Target, a DUF1311 domain-containing protein from Legionella: MINMKLKATLIACLSVLTLSSYANSSENKEVILQQCHDLASTVASLVSSQAKKTCAEKLVIASLHIDTAADWIVEDVHSAAKQELDNAIYSLQYAELNSCNRYIQISHSKLEAQRIKSLL

Starting antibody Fv, heavy chain (HC) and light chain (LC): VH: DVQLQESGPGLVKPSQSLSLTCSVTGYSDDSSRRENWIRQFPGNKLEWMGYINKDEIVLYNPSLKNRVSITRDTSKNQFFLKLNSVTAEDTARYYCTRRKKRNRYWGQGTLVTVSA VL: DIVMTQSQKFMSTSVGDRVSITCKASQNQGDKLAWYQQKPGQSPKLLIYSKSVRMTGVPDRFTGSGSGTDFTLTINNMKSEDLADYFCQQFWFYDGTFGAGTKLELK

A model of the two together, with the target as the first chain:
Amino acid sequence: MINMKLKATLIACLSVLTLSSYANSSENKEVILQQCHDLASTVASLVSSQAKKTCAEKLVIASLHIDTAADWIVEDVHSAAKQELDNAIYSLQYAELNSCNRYIQISHSKLEAQRIKSLL
Amino acid sequence: DVQLQESGPGLVKPSQSLSLTCSVTGYSDDSSRRENWIRQFPGNKLEWMGYINKDEIVLYNPSLKNRVSITRDTSKNQFFLKLNSVTAEDTARYYCTRRKKRNRYWGQGTLVTVSA
Amino acid sequence: DIVMTQSQKFMSTSVGDRVSITCKASQNQGDKLAWYQQKPGQSPKLLIYSKSVRMTGVPDRFTGSGSGTDFTLTINNMKSEDLADYFCQQFWFYDGTFGAGTKLELK
Repeated sequence: MINMKLKATLIACLSVLTLSSYANSSENKEVILQQCHDLASTVASLVSSQAKKTCAEKLVIASLHIDTAADWIVEDVHSAAKQELDNAIYSLQYAELNSCNRYIQISHSKLEAQRIKSLL
Repeated sequence: DVQLQESGPGLVKPSQSLSLTCSVTGYSDDSSRRENWIRQFPGNKLEWMGYINKDEIVLYNPSLKNRVSITRDTSKNQFFLKLNSVTAEDTARYYCTRRKKRNRYWGQGTLVTVSA
Repeated sequence: DIVMTQSQKFMSTSVGDRVSITCKASQNQGDKLAWYQQKPGQSPKLLIYSKSVRMTGVPDRFTGSGSGTDFTLTINNMKSEDLADYFCQQFWFYDGTFGAGTKLELK
């Protein structure tokens, strides 16, 4: 009785974990890719509001790094994708700390880049 | 099915600007798209010139960045190349391309000759 | 900047041969290398992606291999329709830098 219940629970847990891992991995990749592209577009949309040239340049650089991270995610090279997101985060943090326009949206974009990185 | 077609003048005089249009048909919206210009010299060497991405951010080959511009008109499904101050060394077949994830779509290419 | 070197501009071959075309990257860039085929009068066609993945419709006689900085496209049982220019490309950013190409010719 106890051994059969334990076996059934173990088998069900293993089945749920493996199916959940597989389904999450497939869904996560396409969702993560869409989140990267949406974030890159959000950051790009902040460029036209910048008065300082350096602010515009950092936001362009950040957007390009996020797009490049998506390229690496397509190729399943998560270490390279994480490095690209770190480069984007660095550029967004510079913009956040240097009186760039729309700094609230810049800060949110930095946090979103950090969140996407944590999913990899 | 995406198709690309280059158009523009086949002959350009030195020191003038080269202007080309890429017309895209069979459109499918794709958040990963990048639209490129690539040229092929006599002797078959290929050179990437630059791209414009879905957010209209441009990136140029550093060897060309002072002379090249790439722009887009999404209402016409077209993107454009302008190359300033051309010389005979700019004589090449010019291709427009579109990257969509792993897929590459190429136009047939248009020959541009720079000659007095 | 990354330089892609195809050391042989021309290679003479015969139908049925095993042909190996090499490409050397100036820096170790991982496995992100593509091979293109270009026949006369045509635009380049992507054959191999990510070093060794054949695109749909590419015959099994085309194989890509290599590691680090040294990459090879191999054509087993070469056929007359395989006479073309072959280019390597490093593709991890902006569709990347091309090699100068290798032309296959009949002996």

The site is mostly helical. It includes target Gln34, His37 and Ser41, a nonpolar patch around Ala44, Val60 and Leu64, the aromatic Trp72, and the acidic Asp67, Asp71, Glu75 and Asp76. Antibody residues are marked HC or LC and numbered sequentially along each chain. All structures and binding effects described here are predicted, not measured. Each candidate is compared with the baseline, the best design up to that point.

What happens with HC Ser32 to Tyr, HC Arg34 to Lys and HC Ile57 to Leu together? In CDR-H1, the serine grazes target His37 and the arginine forms a salt bridge with Asp71. In CDR-H2, the isoleucine rests on target Ala44 and Leu64.

The candidate comes out ahead in the prediction and becomes the baseline. HC Tyr32 lies against target His37 and hydrogen-bonds to Gln34, HC Lys34 bridges Asp67 as well as Asp71, and HC Leu57 extends its reach to Val60. Each could help, but their contributions cannot be separated.

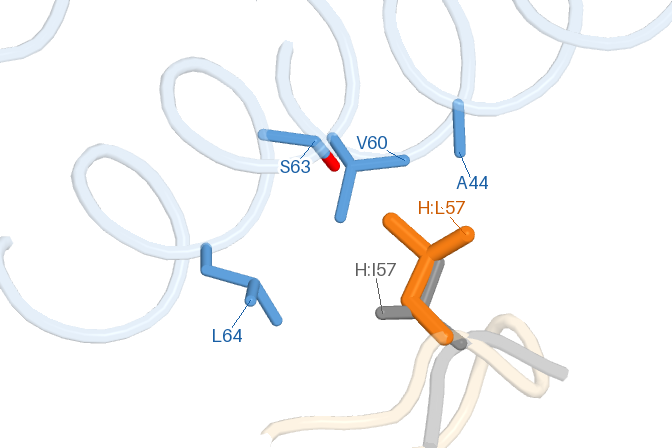
HC Ile57 to Leu beside target Ala44, Val60 and Leu64, with the old side chain gray, the new one orange and target residues blue. Here and below, any dashes link polar atoms that lie close in one sampled model; the description keeps to bonds found in a majority of the models.

How does LC Trp92 to Leu fare? This CDR-L3 tryptophan sits against target Trp72.

The prediction is essentially unchanged, and the baseline stays. Leucine only brushes target Trp72, while elsewhere LC Ser50 gains a hydrogen bond to Glu75 and LC Lys32 loses one to Gln83. The large ring appears dispensable in this setting.

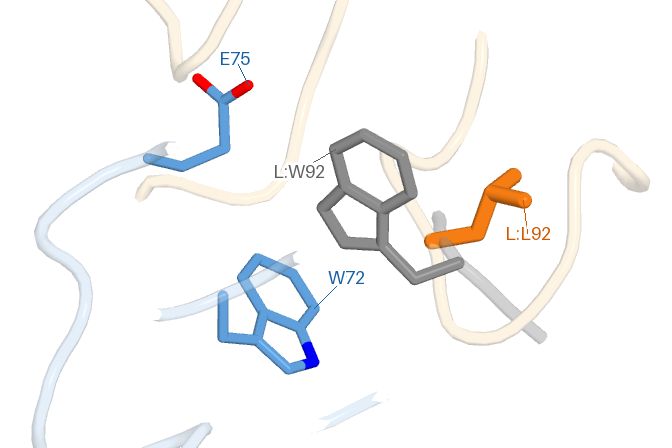
LC Trp92 to Leu near target Trp72 and Glu75.

What about HC Leu57 to Tyr? The leucine nestles among target Ala44, Val60 and Leu64.

This replacement is computed to be strongly unfavorable and is dropped. The candidate yields no reliable binding pose, so its contacts cannot be read. A rigid ring with a polar tip may simply not fit this small nonpolar patch.

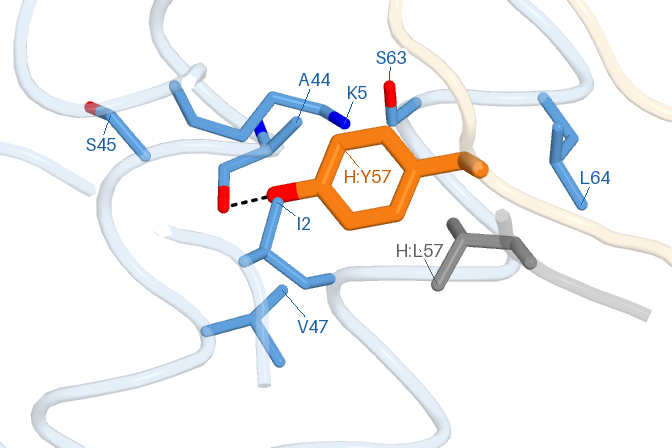
HC Leu57 to Tyr with target residues including Ala44, Val47, Ser63 and Leu64.

What follows from combining HC Leu57 to Ile, HC Leu59 to Trp and LC Lys32 to His? Both leucines touch target Leu64, and HC Leu57 also meets Ala44 and Val60. The CDR-L1 lysine lies along target Trp72 and Ala80 and hydrogen-bonds to Gln83.

The candidate falls far behind in the prediction and is set aside. The pose shifts, leaving HC Ile57 on target Ser41 and taking HC Tyr32 away from Gln34 and His37. HC Trp59 makes a hydrogen bond to target Ser63 and LC His32 makes one to Trp72, but these apparently fail to compensate. No single replacement can be blamed.

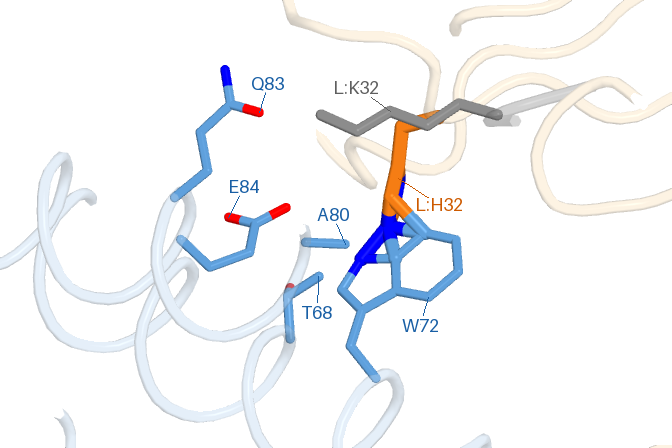
LC Lys32 to His near target Trp72, Ala80 and Gln83.

And HC Asp55 to Met with LC Tyr49 to Asn and LC Phe91 to Tyr? The aspartate hydrogen-bonds to target Ser41 and touches Ala44, the framework tyrosine leans on and hydrogen-bonds to Glu75, and the phenylalanine contacts Trp72.

By the score the candidate is level with the baseline, which is retained. HC Met55 spreads over target Ala40, Ser41, Ala44 and Asp67 without the hydrogen bond. LC Asn49 keeps a hydrogen bond to target Glu75, and LC Tyr91 has little contact with Trp72. Gains and losses may cancel.

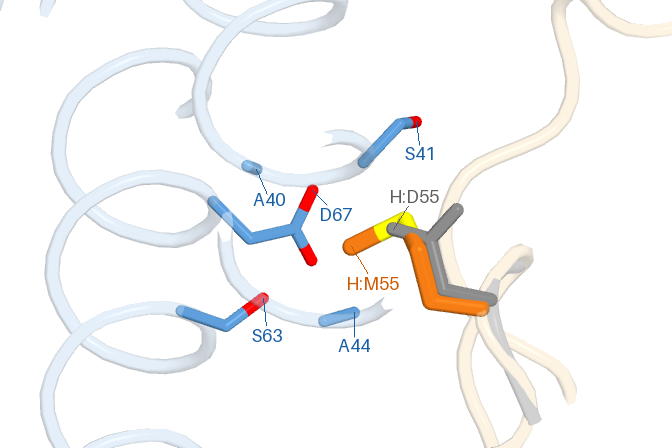
HC Asp55 to Met near target Ala40, Ser41, Ala44 and Asp67.

What does LC Phe91 to Ser do alone? The CDR-L3 phenylalanine rests against target Trp72.

The replacement is computed to be favorable and is carried forward. Serine still touches target Trp72, and LC Ser50 gains a hydrogen bond to Glu75, although HC Arg99 loses its salt bridge to Asp71. A smaller side chain may let the light chain settle more comfortably. The new hydrogen bond is unlikely to be the whole explanation, since it also appears in candidates that bring no gain.

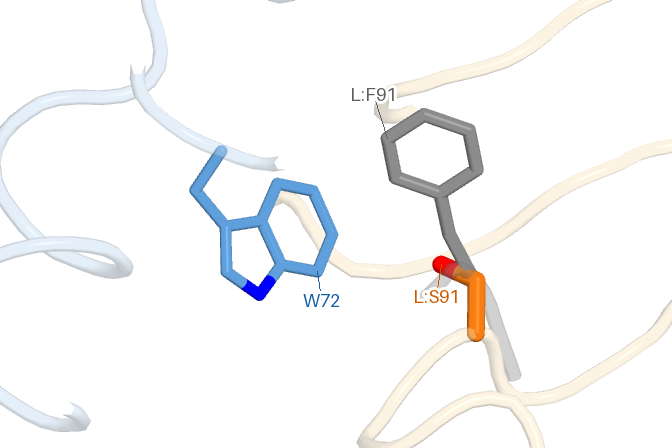
LC Phe91 to Ser beside target Trp72, with the old binder superimposed on the new pose.

What is the effect of HC Lys101 to Gly? This CDR-H3 lysine forms a salt bridge with target Glu30 and lies against Val74.

The candidate is greatly inferior by the score, so the lysine stays. Glycine only skims target Asp71 and Glu75. HC Arg102 trades its salt bridge with target Asp76 for one with Glu75, HC Arg99 loses Glu75, and HC Leu57 leaves Leu64. The cost probably reflects the lost bridge to Glu30 together with this wider rearrangement.

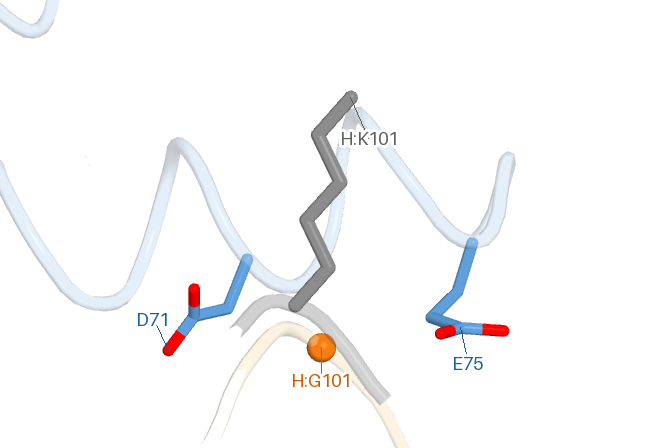
HC Lys101 to Gly near target Asp71 and Glu75, with the old binder superimposed on the new pose.

How about LC Lys32 to Thr? In this baseline the lysine runs along target Trp72 and Ala80.

Threonine comes out ahead in the prediction, giving a new baseline. It keeps the contact with target Trp72, and LC Phe93 now reaches Ile61, while HC Lys101 gives up its bridge to Glu30. A compact side chain beside the tryptophan may allow the light chain to seat better.

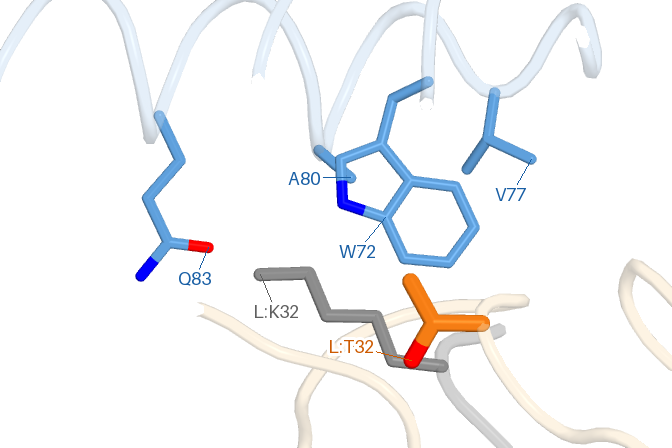
LC Lys32 to Thr near target Trp72, Val77, Ala80 and Gln83.

What comes of LC Asp31 to Ser? This CDR-L1 aspartate makes only glancing contact with target Val77.

The change is computed to be unfavorable and is not kept. Serine has no lasting contact with the target. HC Lys34 loses a hydrogen bond to target Thr68 and LC Phe93 leaves Ile61, though HC Lys101 regains Glu30. The aspartate's own contact does not explain the result, so its role may be indirect, perhaps in shaping the loop.

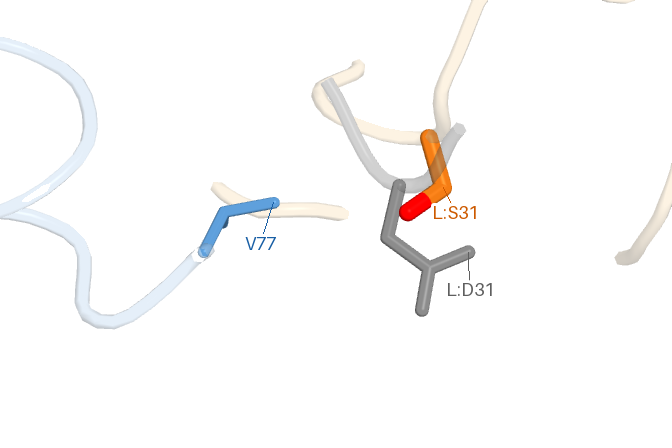
LC Asp31 to Ser near target Val77.

Where does HC Arg99 to Ser lead? The CDR-H3 arginine lies across target Asp71 and forms a salt bridge with Glu75.

This candidate lands far behind in the prediction and is discarded. Serine makes no stable target contact, HC Arg102 stops packing against Val74, and LC Phe93 loses Ile61. A short, neutral side chain presumably offers neither the reach nor the charge that this acidic surface favors.

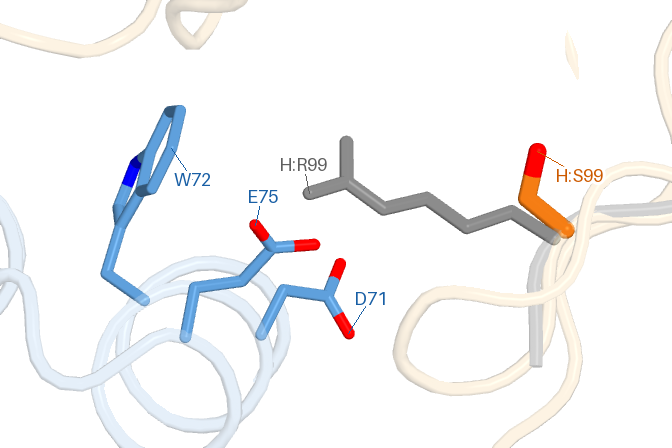
HC Arg99 to Ser near target Asp71, Trp72 and Glu75.

How does LC Phe93 to Ser compare? The CDR-L3 ring covers target Ile61, Leu64 and His65.

Serine is inferior by the score, and phenylalanine remains. The new residue keeps no consistent hold on the target, and HC Lys34 loses its hydrogen bond to Thr68, although HC Lys101 again pairs with Glu30. Uncovering a largely nonpolar surface is the likely cost.

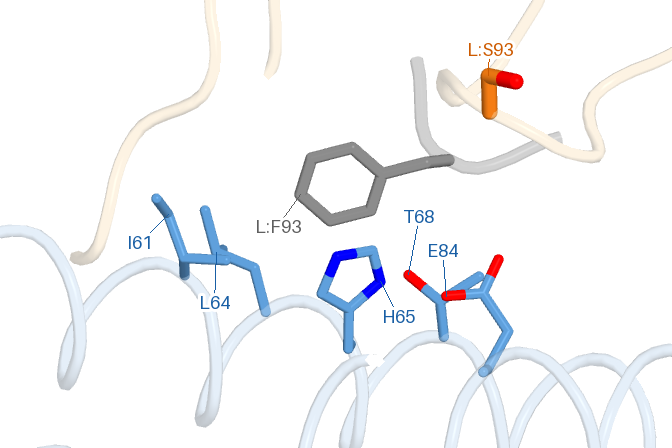
LC Phe93 to Ser near target Ile61, Leu64 and His65.

What happens with HC Lys100 to Gln? This CDR-H3 lysine has no persistent contact with the target.

The computed effect is neutral, leaving the baseline in place. Glutamine also stays clear of the target, and neighboring HC Lys101 loses contact with Val74. Positive charge seems to add little where it has no acidic partner.

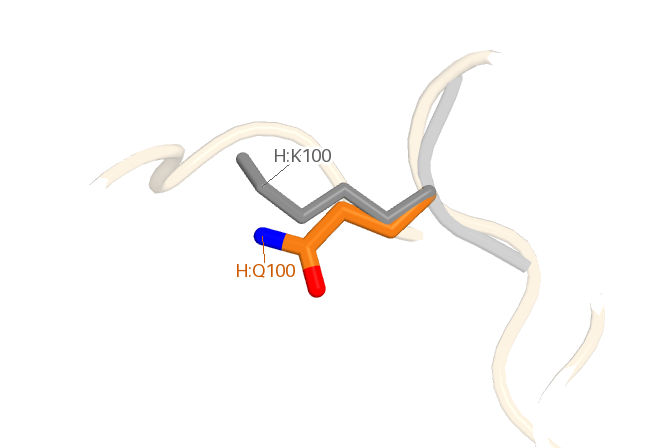
HC Lys100 to Gln, with no target residue close enough to draw.

What does HC Lys101 to Gly do on the present baseline? The lysine now rests on target Val74 without bridging to Glu30.

This time the prediction is about even, and the baseline is kept. Glycine grazes target Val74 and Glu75, and HC Lys34 loses its bridge to Asp67. The earlier penalty arose when HC Lys101 had a salt bridge to lose, which suggests that its value depends on the pose set by the rest of the antibody.

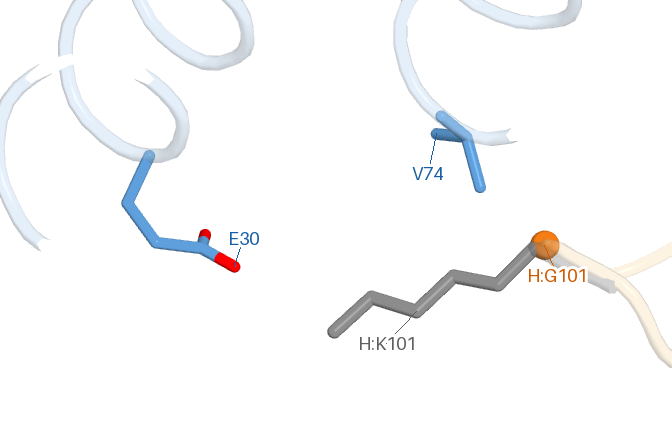
HC Lys101 to Gly near target Glu30 and Val74.

What results from HC Leu57 to Ala, LC Thr32 to Gln and LC Ser91 to His together? The leucine contacts target Ala44, Val60 and Leu64, and both light-chain residues touch Trp72.

The combination is computed to be highly unfavorable and is dropped. HC Ala57 reaches only target Leu64. LC Gln32 and LC His91 still meet target Trp72, but the pose moves and HC Arg104 loses its salt bridge to Glu75. An underfilled patch and crowding at the tryptophan are both plausible, though neither is isolated.

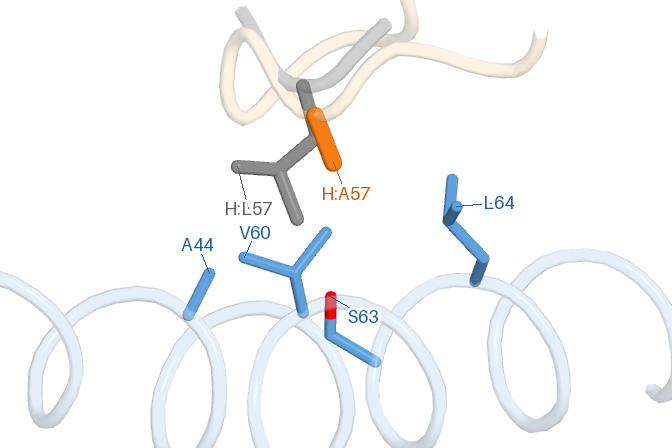
HC Leu57 to Ala near target Ala44, Val60 and Leu64.

Which design is best overall? It combines HC Ser32 to Tyr, HC Arg34 to Lys, HC Ile57 to Leu, LC Phe91 to Ser and LC Lys32 to Thr. It comes out far ahead of the start in the prediction, with a confidently modelled interface.

Its sequence: VH: DVQLQESGPGLVKPSQSLSLTCSVTGYSDDSYRKENWIRQFPGNKLEWMGYINKDELVLYNPSLKNRVSITRDTSKNQFFLKLNSVTAEDTARYYCTRRKKRNRYWGQGTLVTVSA VL: DIVMTQSQKFMSTSVGDRVSITCKASQNQGDTLAWYQQKPGQSPKLLIYSKSVRMTGVPDRFTGSGSGTDFTLTINNMKSEDLADYFCQQSWFYDGTFGAGTKLELK

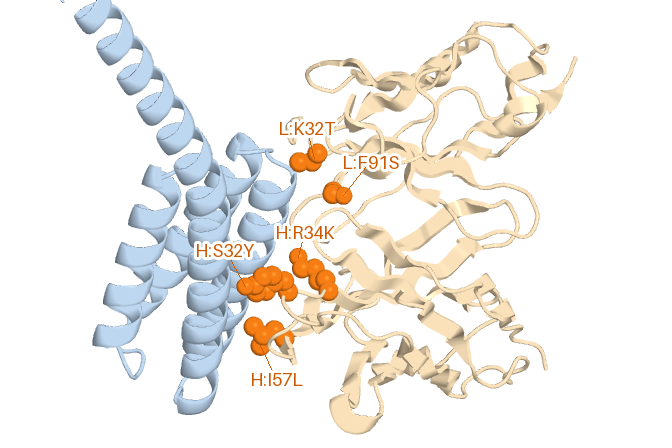
The final complex, with the target pale blue, the binder pale orange and side chains that differ from the start as orange spheres.

What does this target want from a binder? The predictions favor long, positive side chains facing its acids: HC Arg99 at target Asp71 and Glu75, accompanied by HC Lys34 at Asp67 and Asp71, HC Arg102 at Asp76 and HC Arg104 at Glu75. They favor nonpolar cover from HC Leu57 on target Ala44, Val60 and Leu64, and from LC Phe93 on Ile61, Leu64 and His65. Beside target Trp72, small residues do best, namely LC Thr32 and LC Ser91. HC Tyr32 adds a ring against target His37 and a hydrogen bond to Gln34, though its separate benefit is untested.

The predictions argue against tyrosine at HC position 57 and against serine in place of HC Arg99, LC Phe93 or LC Asp31. HC Lys100 and LC Trp92 appear more forgiving, while HC Lys101 tolerates glycine only in the baseline where it lacks a salt bridge.